Interviewer: What is the target?

Designer: PhaE, a subunit of poly(3-hydroxyalkanoate) polymerase from Rhodospirillales. The site is a largely helical surface mixing hydrophobic and acidic side chains. The binder is a nanobody, numbered sequentially along its chain. None of these binders has been made or assayed; structures and outcomes alike are computed.

Interviewer: The target sequence is MADVTLDVWQFVRLMVGMEETLSSHGGGRGSALKTLYDKWEDVWVDLDAKLVDLGKSDMDAFANLMMEQEVVLEDVSAGERALMVQELEKVLRQIKARLAKTDDPGDVEDLSFERDELTLVIRSLSKQKG

The starting nanobody is QVQLQESGGGLVQAGGSLRLSCAAAGRIFVTGLWGWFRQAPGKEREFVGTMIFNKISIYYADSVKGRFIISRDNAKNTVYLQMNSLKPEDTAVYYCAAVLKPPNDRKVKPYWGQGTQVTVSS

How do they meet?

Designer: The binder's Leu33 and Val99 rest on the target's Met59 and Phe62, while its Phe53 covers Val12, Leu51 and Met66. Its Arg27 pairs with the target's Glu109.

Interviewer: What does V30R in CDR1 do to this baseline?

Designer: The model makes this mutant more likely to bind. The binder's Val30 only grazes the target's Asp110, whereas arginine lies against Trp9 and forms a salt bridge with Glu117. Its long chain and positive tip seem suited to an aromatic ring near acids. This becomes the baseline.

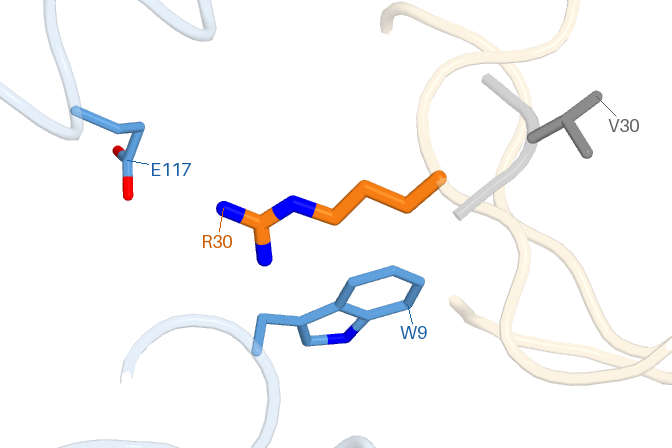
V30R beside the target's Trp9 and Glu117, with the old side chain gray, the new one orange and target residues blue. Each close-up shows one of several predicted models, with close polar atoms joined by dashes; the discussion ignores those that don't recur across predictions.

Interviewer: And L33D in CDR1 with P110A in CDR3?

Designer: Far less likely to bind, by the model, so neither is kept. In the baseline, the binder's Leu33 touches the target's Gly55 and Phe62, and its Pro110 touches Met59. The mutant has no reliable pose. A charge on that hydrophobic surface is a plausible cause, but the edits come together.

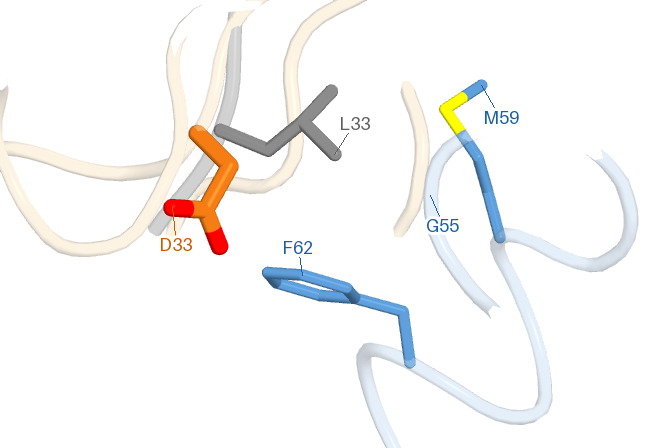
L33D laid onto the baseline pose, near the target's Gly55, Met59 and Phe62.

Interviewer: What about T31Q, I52V, P103T and R106Y, across the CDRs?

Designer: Predicted binding becomes much less likely, and the baseline stands. The binder's Ile52 sits against the target's Leu51, Val52 and Phe62, while the other edited residues make only glancing contact. Shortening it could leave a gap, but without a dependable pose no edit can be singled out.

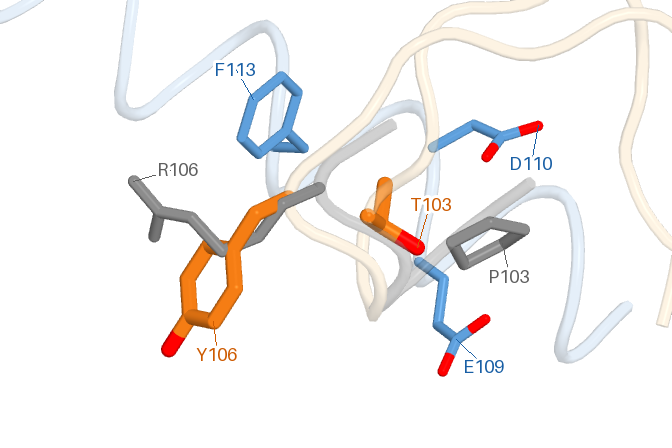
P103T and R106Y, with the target's Glu109, Asp110 and Phe113.

Interviewer: How does I28G in CDR1 fare?

Designer: It is less likely to bind, by the model, and is set aside. Isoleucine brushes the target's Asp110; glycine brushes Asp107 too. However, the binder's Phe29 loses the target's Phe113 and Glu114, and its Val108 loses Met67. Glycine's flexibility may let the loop shift.

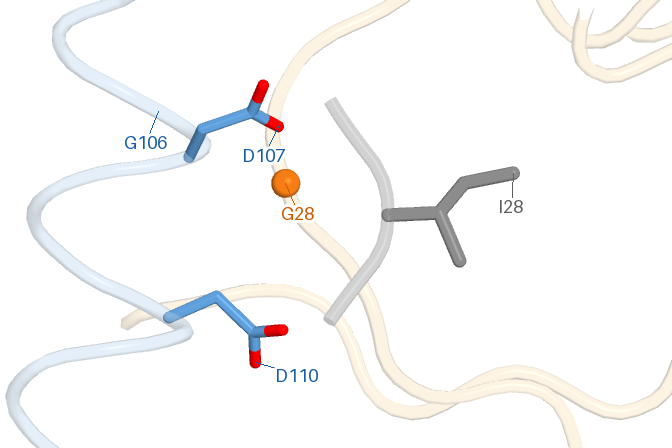
I28G near the target's Gly106, Asp107 and Asp110, with the old binder laid onto the new pose.

Interviewer: Suppose L33D comes with P103Y in CDR3.

Designer: The model rates that far less likely to bind, so both are dropped. The binder's Pro103 only skims the target's Asp110, while its Leu33 lies on Gly55 and Phe62. No trustworthy pose emerges. L33D, shared with an earlier setback, is the natural suspect.

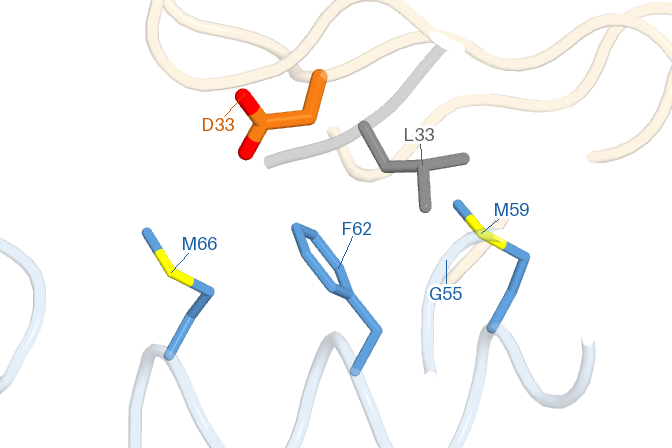
L33D with the target's Gly55, Met59, Phe62 and Met66.

Interviewer: And Y59K in CDR2 with R106Y in CDR3?

Designer: About as likely to bind, by the model; the baseline stays. The binder's Tyr59 touches the target's Val52 and Lys56, and lysine keeps Val52, presumably through its hydrocarbon stem. Binder position 106 scarcely reaches the target's Met67 with either side chain.

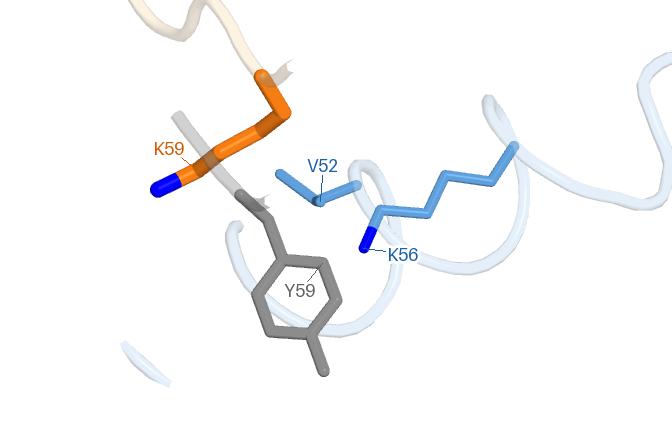
Y59K beside the target's Val52 and Lys56.

Interviewer: What happens with F53I and Y59W, both in CDR2?

Designer: The predicted chance of binding falls sharply, and neither stays. The binder's Phe53 spans the target's Val12, Leu51 and Met66, and its Tyr59 meets Val52 and Lys56. Isoleucine may cover too little, or tryptophan may crowd its neighbors; the pose is too uncertain to tell.

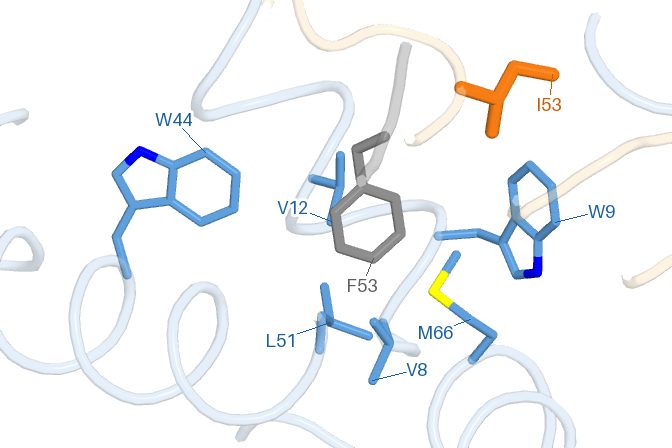
F53I among the target's Val8, Trp9, Val12, Trp44, Leu51 and Met66.

Interviewer: Take I28G and G32Y in CDR1, with P103Y and P110A in CDR3.

Designer: This mutant is more likely to bind, by the model, and becomes the baseline. In place of light touches, the binder's Tyr32 presses on the target's Trp9 and Met66, its Tyr103 on Phe113, and its Gly28 backbone hydrogen-bonds to Glu109. Its Ala110 keeps the target's Met59. The binder's Phe29 gives up Phe113 and Glu114, and its Phe53 gives up Leu51. The added rings plausibly cover more hydrophobic surface, but credit belongs to the set, especially as I28G alone is unfavorable.

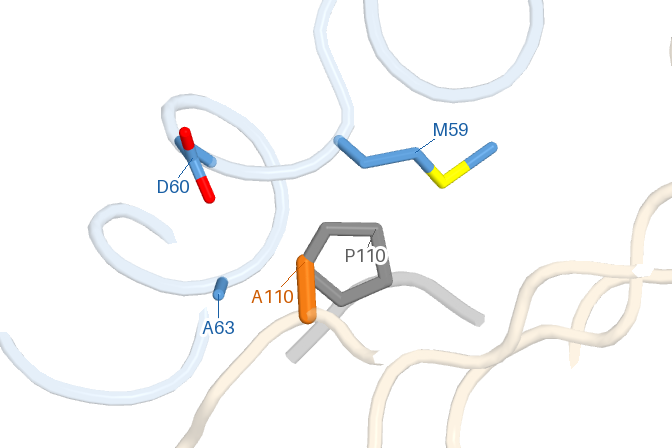
P110A near the target's Met59, Asp60 and Ala63.

Interviewer: What of T31V in CDR1 with V108T in CDR3?

Designer: The model finds it more likely to bind, and both carry forward. Binder position 31 has no lasting contact either way. Its Thr108 keeps the target's Ala63 but lacks valine's contacts with Met66 and Met67. Elsewhere, the binder's Arg27 gains a salt bridge to Asp110 and its Phe53 regains Leu51, while its Gly28 loses the hydrogen bond. The benefit may be indirect, since the edited residues' contacts don't explain it.

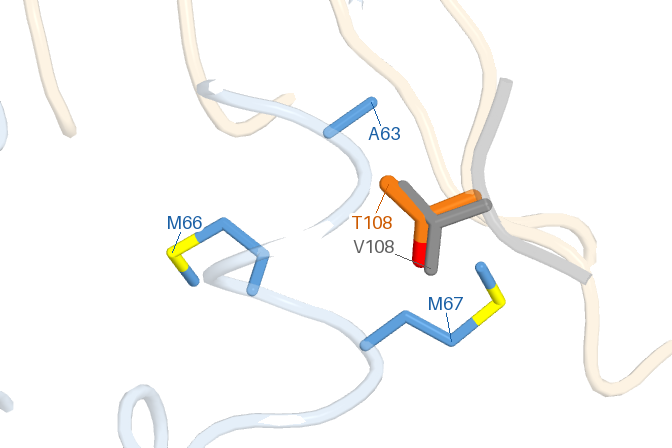
V108T beside the target's Ala63, Met66 and Met67.

Interviewer: And W34M in CDR1?

Designer: Its predicted likelihood of binding is essentially unchanged, so it isn't adopted. Neither side chain steadily touches the target. The binder's Phe53 loses the target's Trp9, Val12 and Leu51, while its Asn54 gains Val12, its Lys55 gains Val16 and its Ala110 gains Asp60, perhaps in compensation.

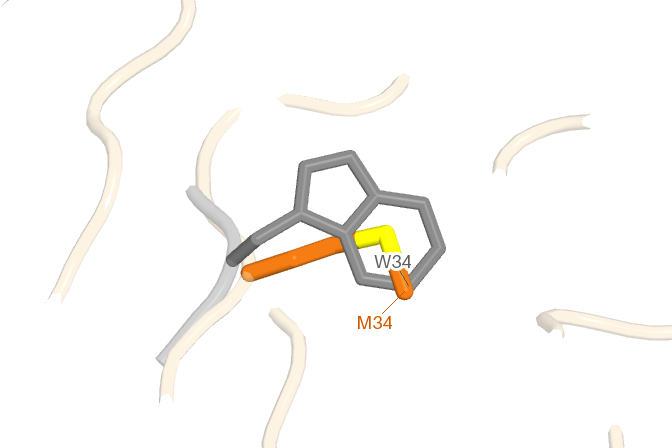
W34M, with no target residue near enough to draw.

Interviewer: How about F29L in CDR1 with T108A in CDR3?

Designer: Much less likely to bind, the model says; the baseline holds. Binder position 29 just grazes the target's Asp110 either way, and its Ala108 adds Met67 to Ala63. Despite other gains, the binder's Arg27 loses its salt bridges to Asp104 and Asp110 and its contact with Gly106. That may be the cost, though either edit could cause it.

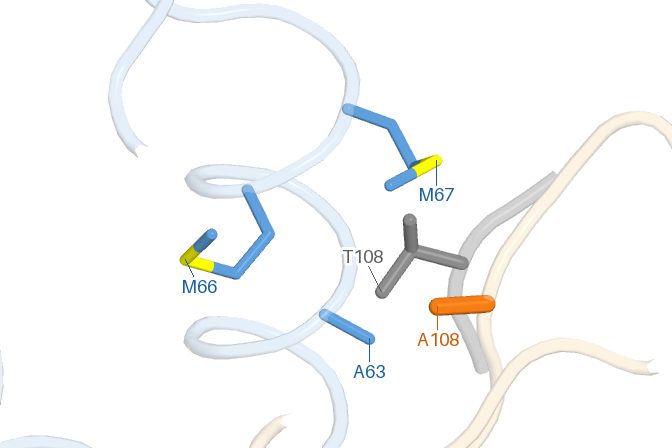
T108A with the target's Ala63, Met66 and Met67.

Interviewer: What does L33D do alongside K55T in CDR2?

Designer: By the model, the mutant is far less likely to bind, and it is discarded. The binder's Asp33 loses leucine's contact with the target's Gly55 but stays against Met59 and Phe62, which cannot offset its charge. Binder position 55 makes no consistent contact before or after, and its Arg27 loses the target's Asp110.

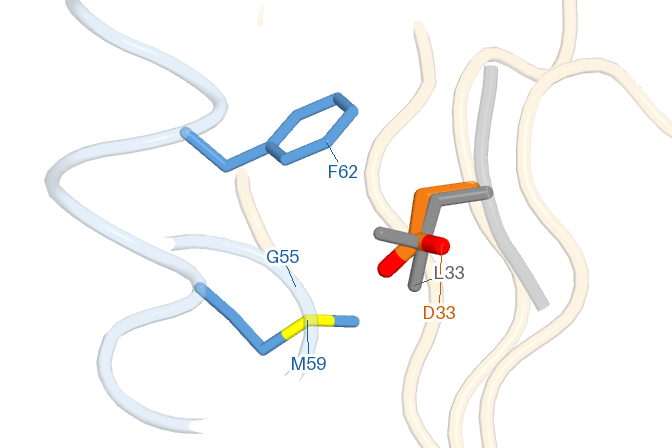
L33D and the target's Gly55, Met59 and Phe62.

Interviewer: And K55T with its neighbor N54M?

Designer: That is less likely to bind in the prediction, so neither is retained. Both original residues lack steady contacts. The binder's Met54 now reaches the target's Trp9, Leu51 and Met66, and its Thr55 skims Val12, Trp44 and Asp48. But its Arg27 parts from Asp104, Gly106 and Asp110, which may outweigh the new packing.

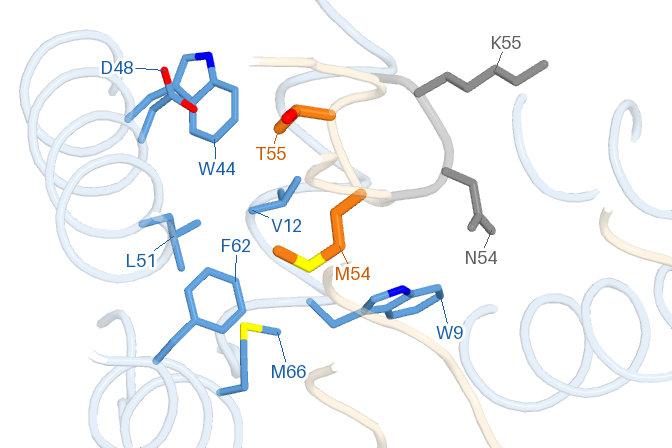
N54M and K55T near the target's Trp9, Val12, Trp44, Asp48, Leu51 and Met66, with the old binder laid onto the new pose.

Interviewer: What about N54M alone?

Designer: Also less likely to bind, by the model, leaving the baseline in place. Unlike asparagine, methionine nestles against the target's Trp9, Val12, Leu51 and Met66, and the binder's Lys55 pairs with Asp48. Yet its Arg27 again loses Asp104 and Asp110. Filling this patch apparently shifts the binder at the expense of those salt bridges.

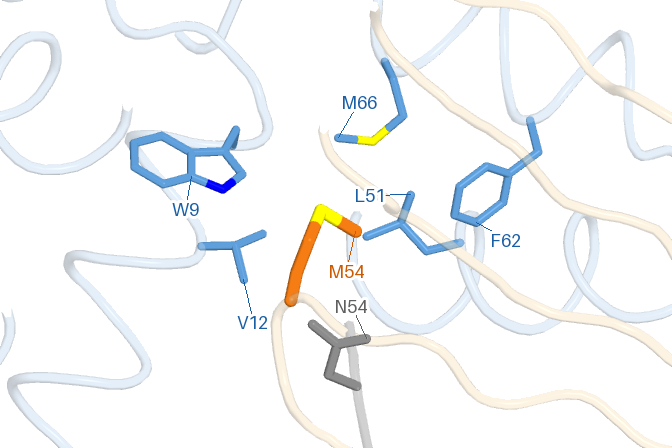
N54M near the target's Trp9, Val12, Leu51, Phe62 and Met66, with the old binder laid onto the new pose.

Interviewer: Consider G28Y, S57H, V99Y and K107F, spread over the CDRs.

Designer: The model judges binding far less likely, and none is kept. In the baseline, the binder's Gly28 brushes the target's Glu109 and Asp110, its Ser57 hydrogen-bonds to Asp48, its Val99 fits against Met59, Phe62 and Ala63, and its Lys107 meets Met67. Every edit adds a ring, so crowding is plausible, but no credible pose shows where.

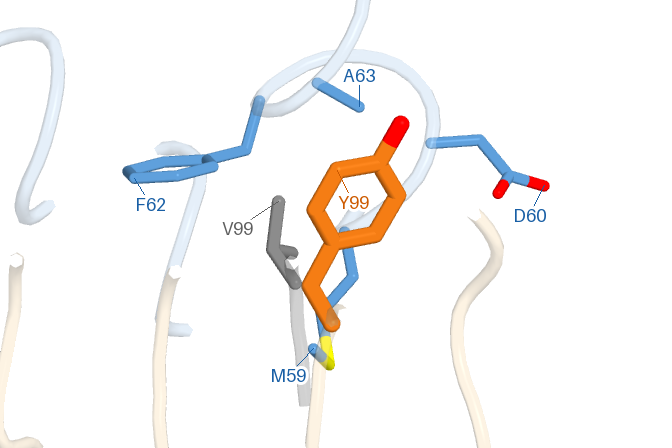
V99Y with the target's Met59, Asp60, Phe62 and Ala63.

Interviewer: And G28S, F53W, P102D and T108V, again across the CDRs?

Designer: Less likely to bind, as modelled, so the baseline remains. The binder's Ser28 hydrogen-bonds to the target's Glu109 and touches Phe113, its Val108 regains Met67, and its Lys101 pairs with Glu117. Position 102 stays out of steady contact. However, the binder's Trp53 lacks phenylalanine's contact with Trp9, and its Arg27 loses Asp104, Gly106 and Asp110. The losses seem to dominate, though no edit is isolated.

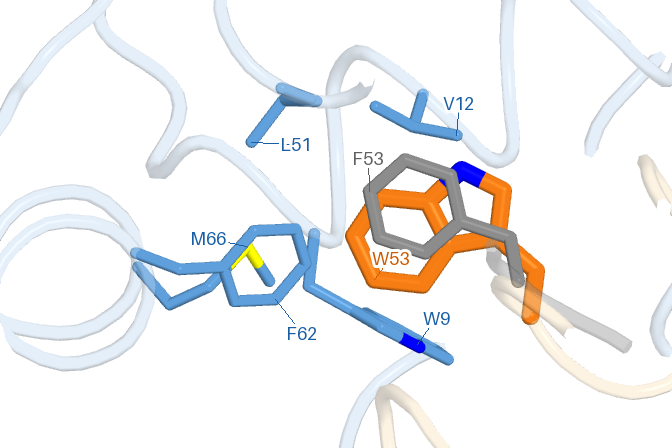
F53W among the target's Trp9, Val12, Leu51, Phe62 and Met66.

Interviewer: What does L33D do by itself?

Designer: It makes the mutant far less likely to bind, by the model, and is rejected. Aspartate loses the target's Gly55 and sits against Met59 and Phe62, where shielding a charge from water is probably costly. The binder's Arg27 also loses Asp104 and Asp110, and its Arg30 loses Glu117. This edit could account for the drop in every mutant carrying it.

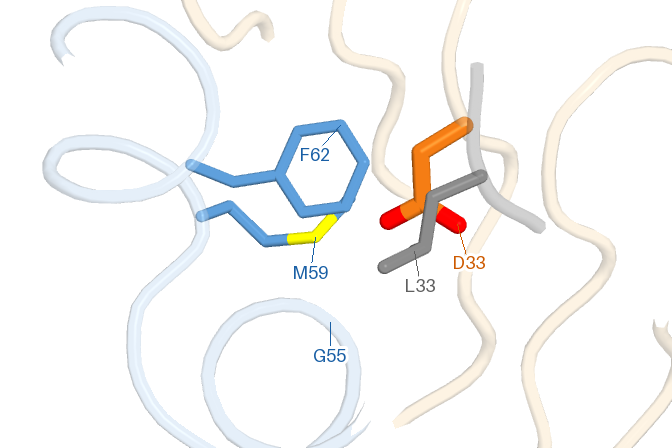
L33D alone, beside the target's Gly55, Met59 and Phe62.

Interviewer: Which design is best overall?

Designer: The one carrying I28G, V30R, T31V, G32Y, P103Y, V108T and P110A. The model places it confidently and finds it far more likely to bind than the starting nanobody.

Its sequence is QVQLQESGGGLVQAGGSLRLSCAAAGRGFRVYLWGWFRQAPGKEREFVGTMIFNKISIYYADSVKGRFIISRDNAKNTVYLQMNSLKPEDTAVYYCAAVLKPYNDRKTKAYWGQGTQVTVSS

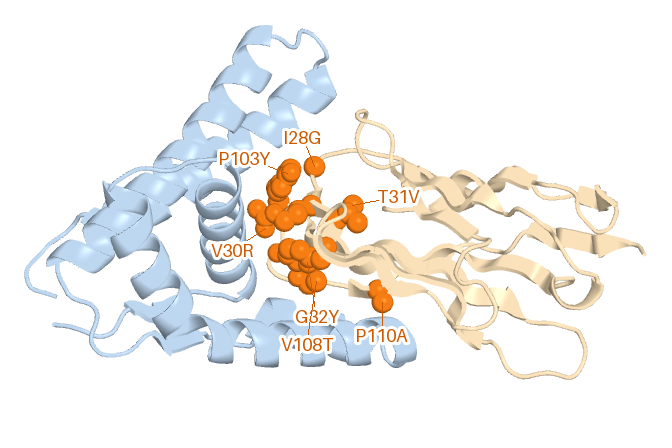
The final complex, with the target pale blue, the binder pale orange and side chains differing from the start as orange spheres.

Interviewer: So what does this target want from a binder?

Designer: The predictions favor hydrophobic cover for the target's Met59 and Phe62, supplied by the binder's Leu33, Ile52 and Val99. They favor aromatic rings at binder positions 32 and 53, over the target's Trp9 and Met66, and at 103, against Phe113, though none is tested singly. The acidic stretch suits long, positive side chains: the binder's Arg27 pairs with the target's Asp104, Asp107 and Asp110, and its Arg30 with Glu114 and Glu117. Its small, polar Ser57 hydrogen-bonds to the target's Asp48.

They argue against aspartate at binder position 33, methionine at 54, and extra packing that comes at the expense of the binder's Arg27 salt bridges.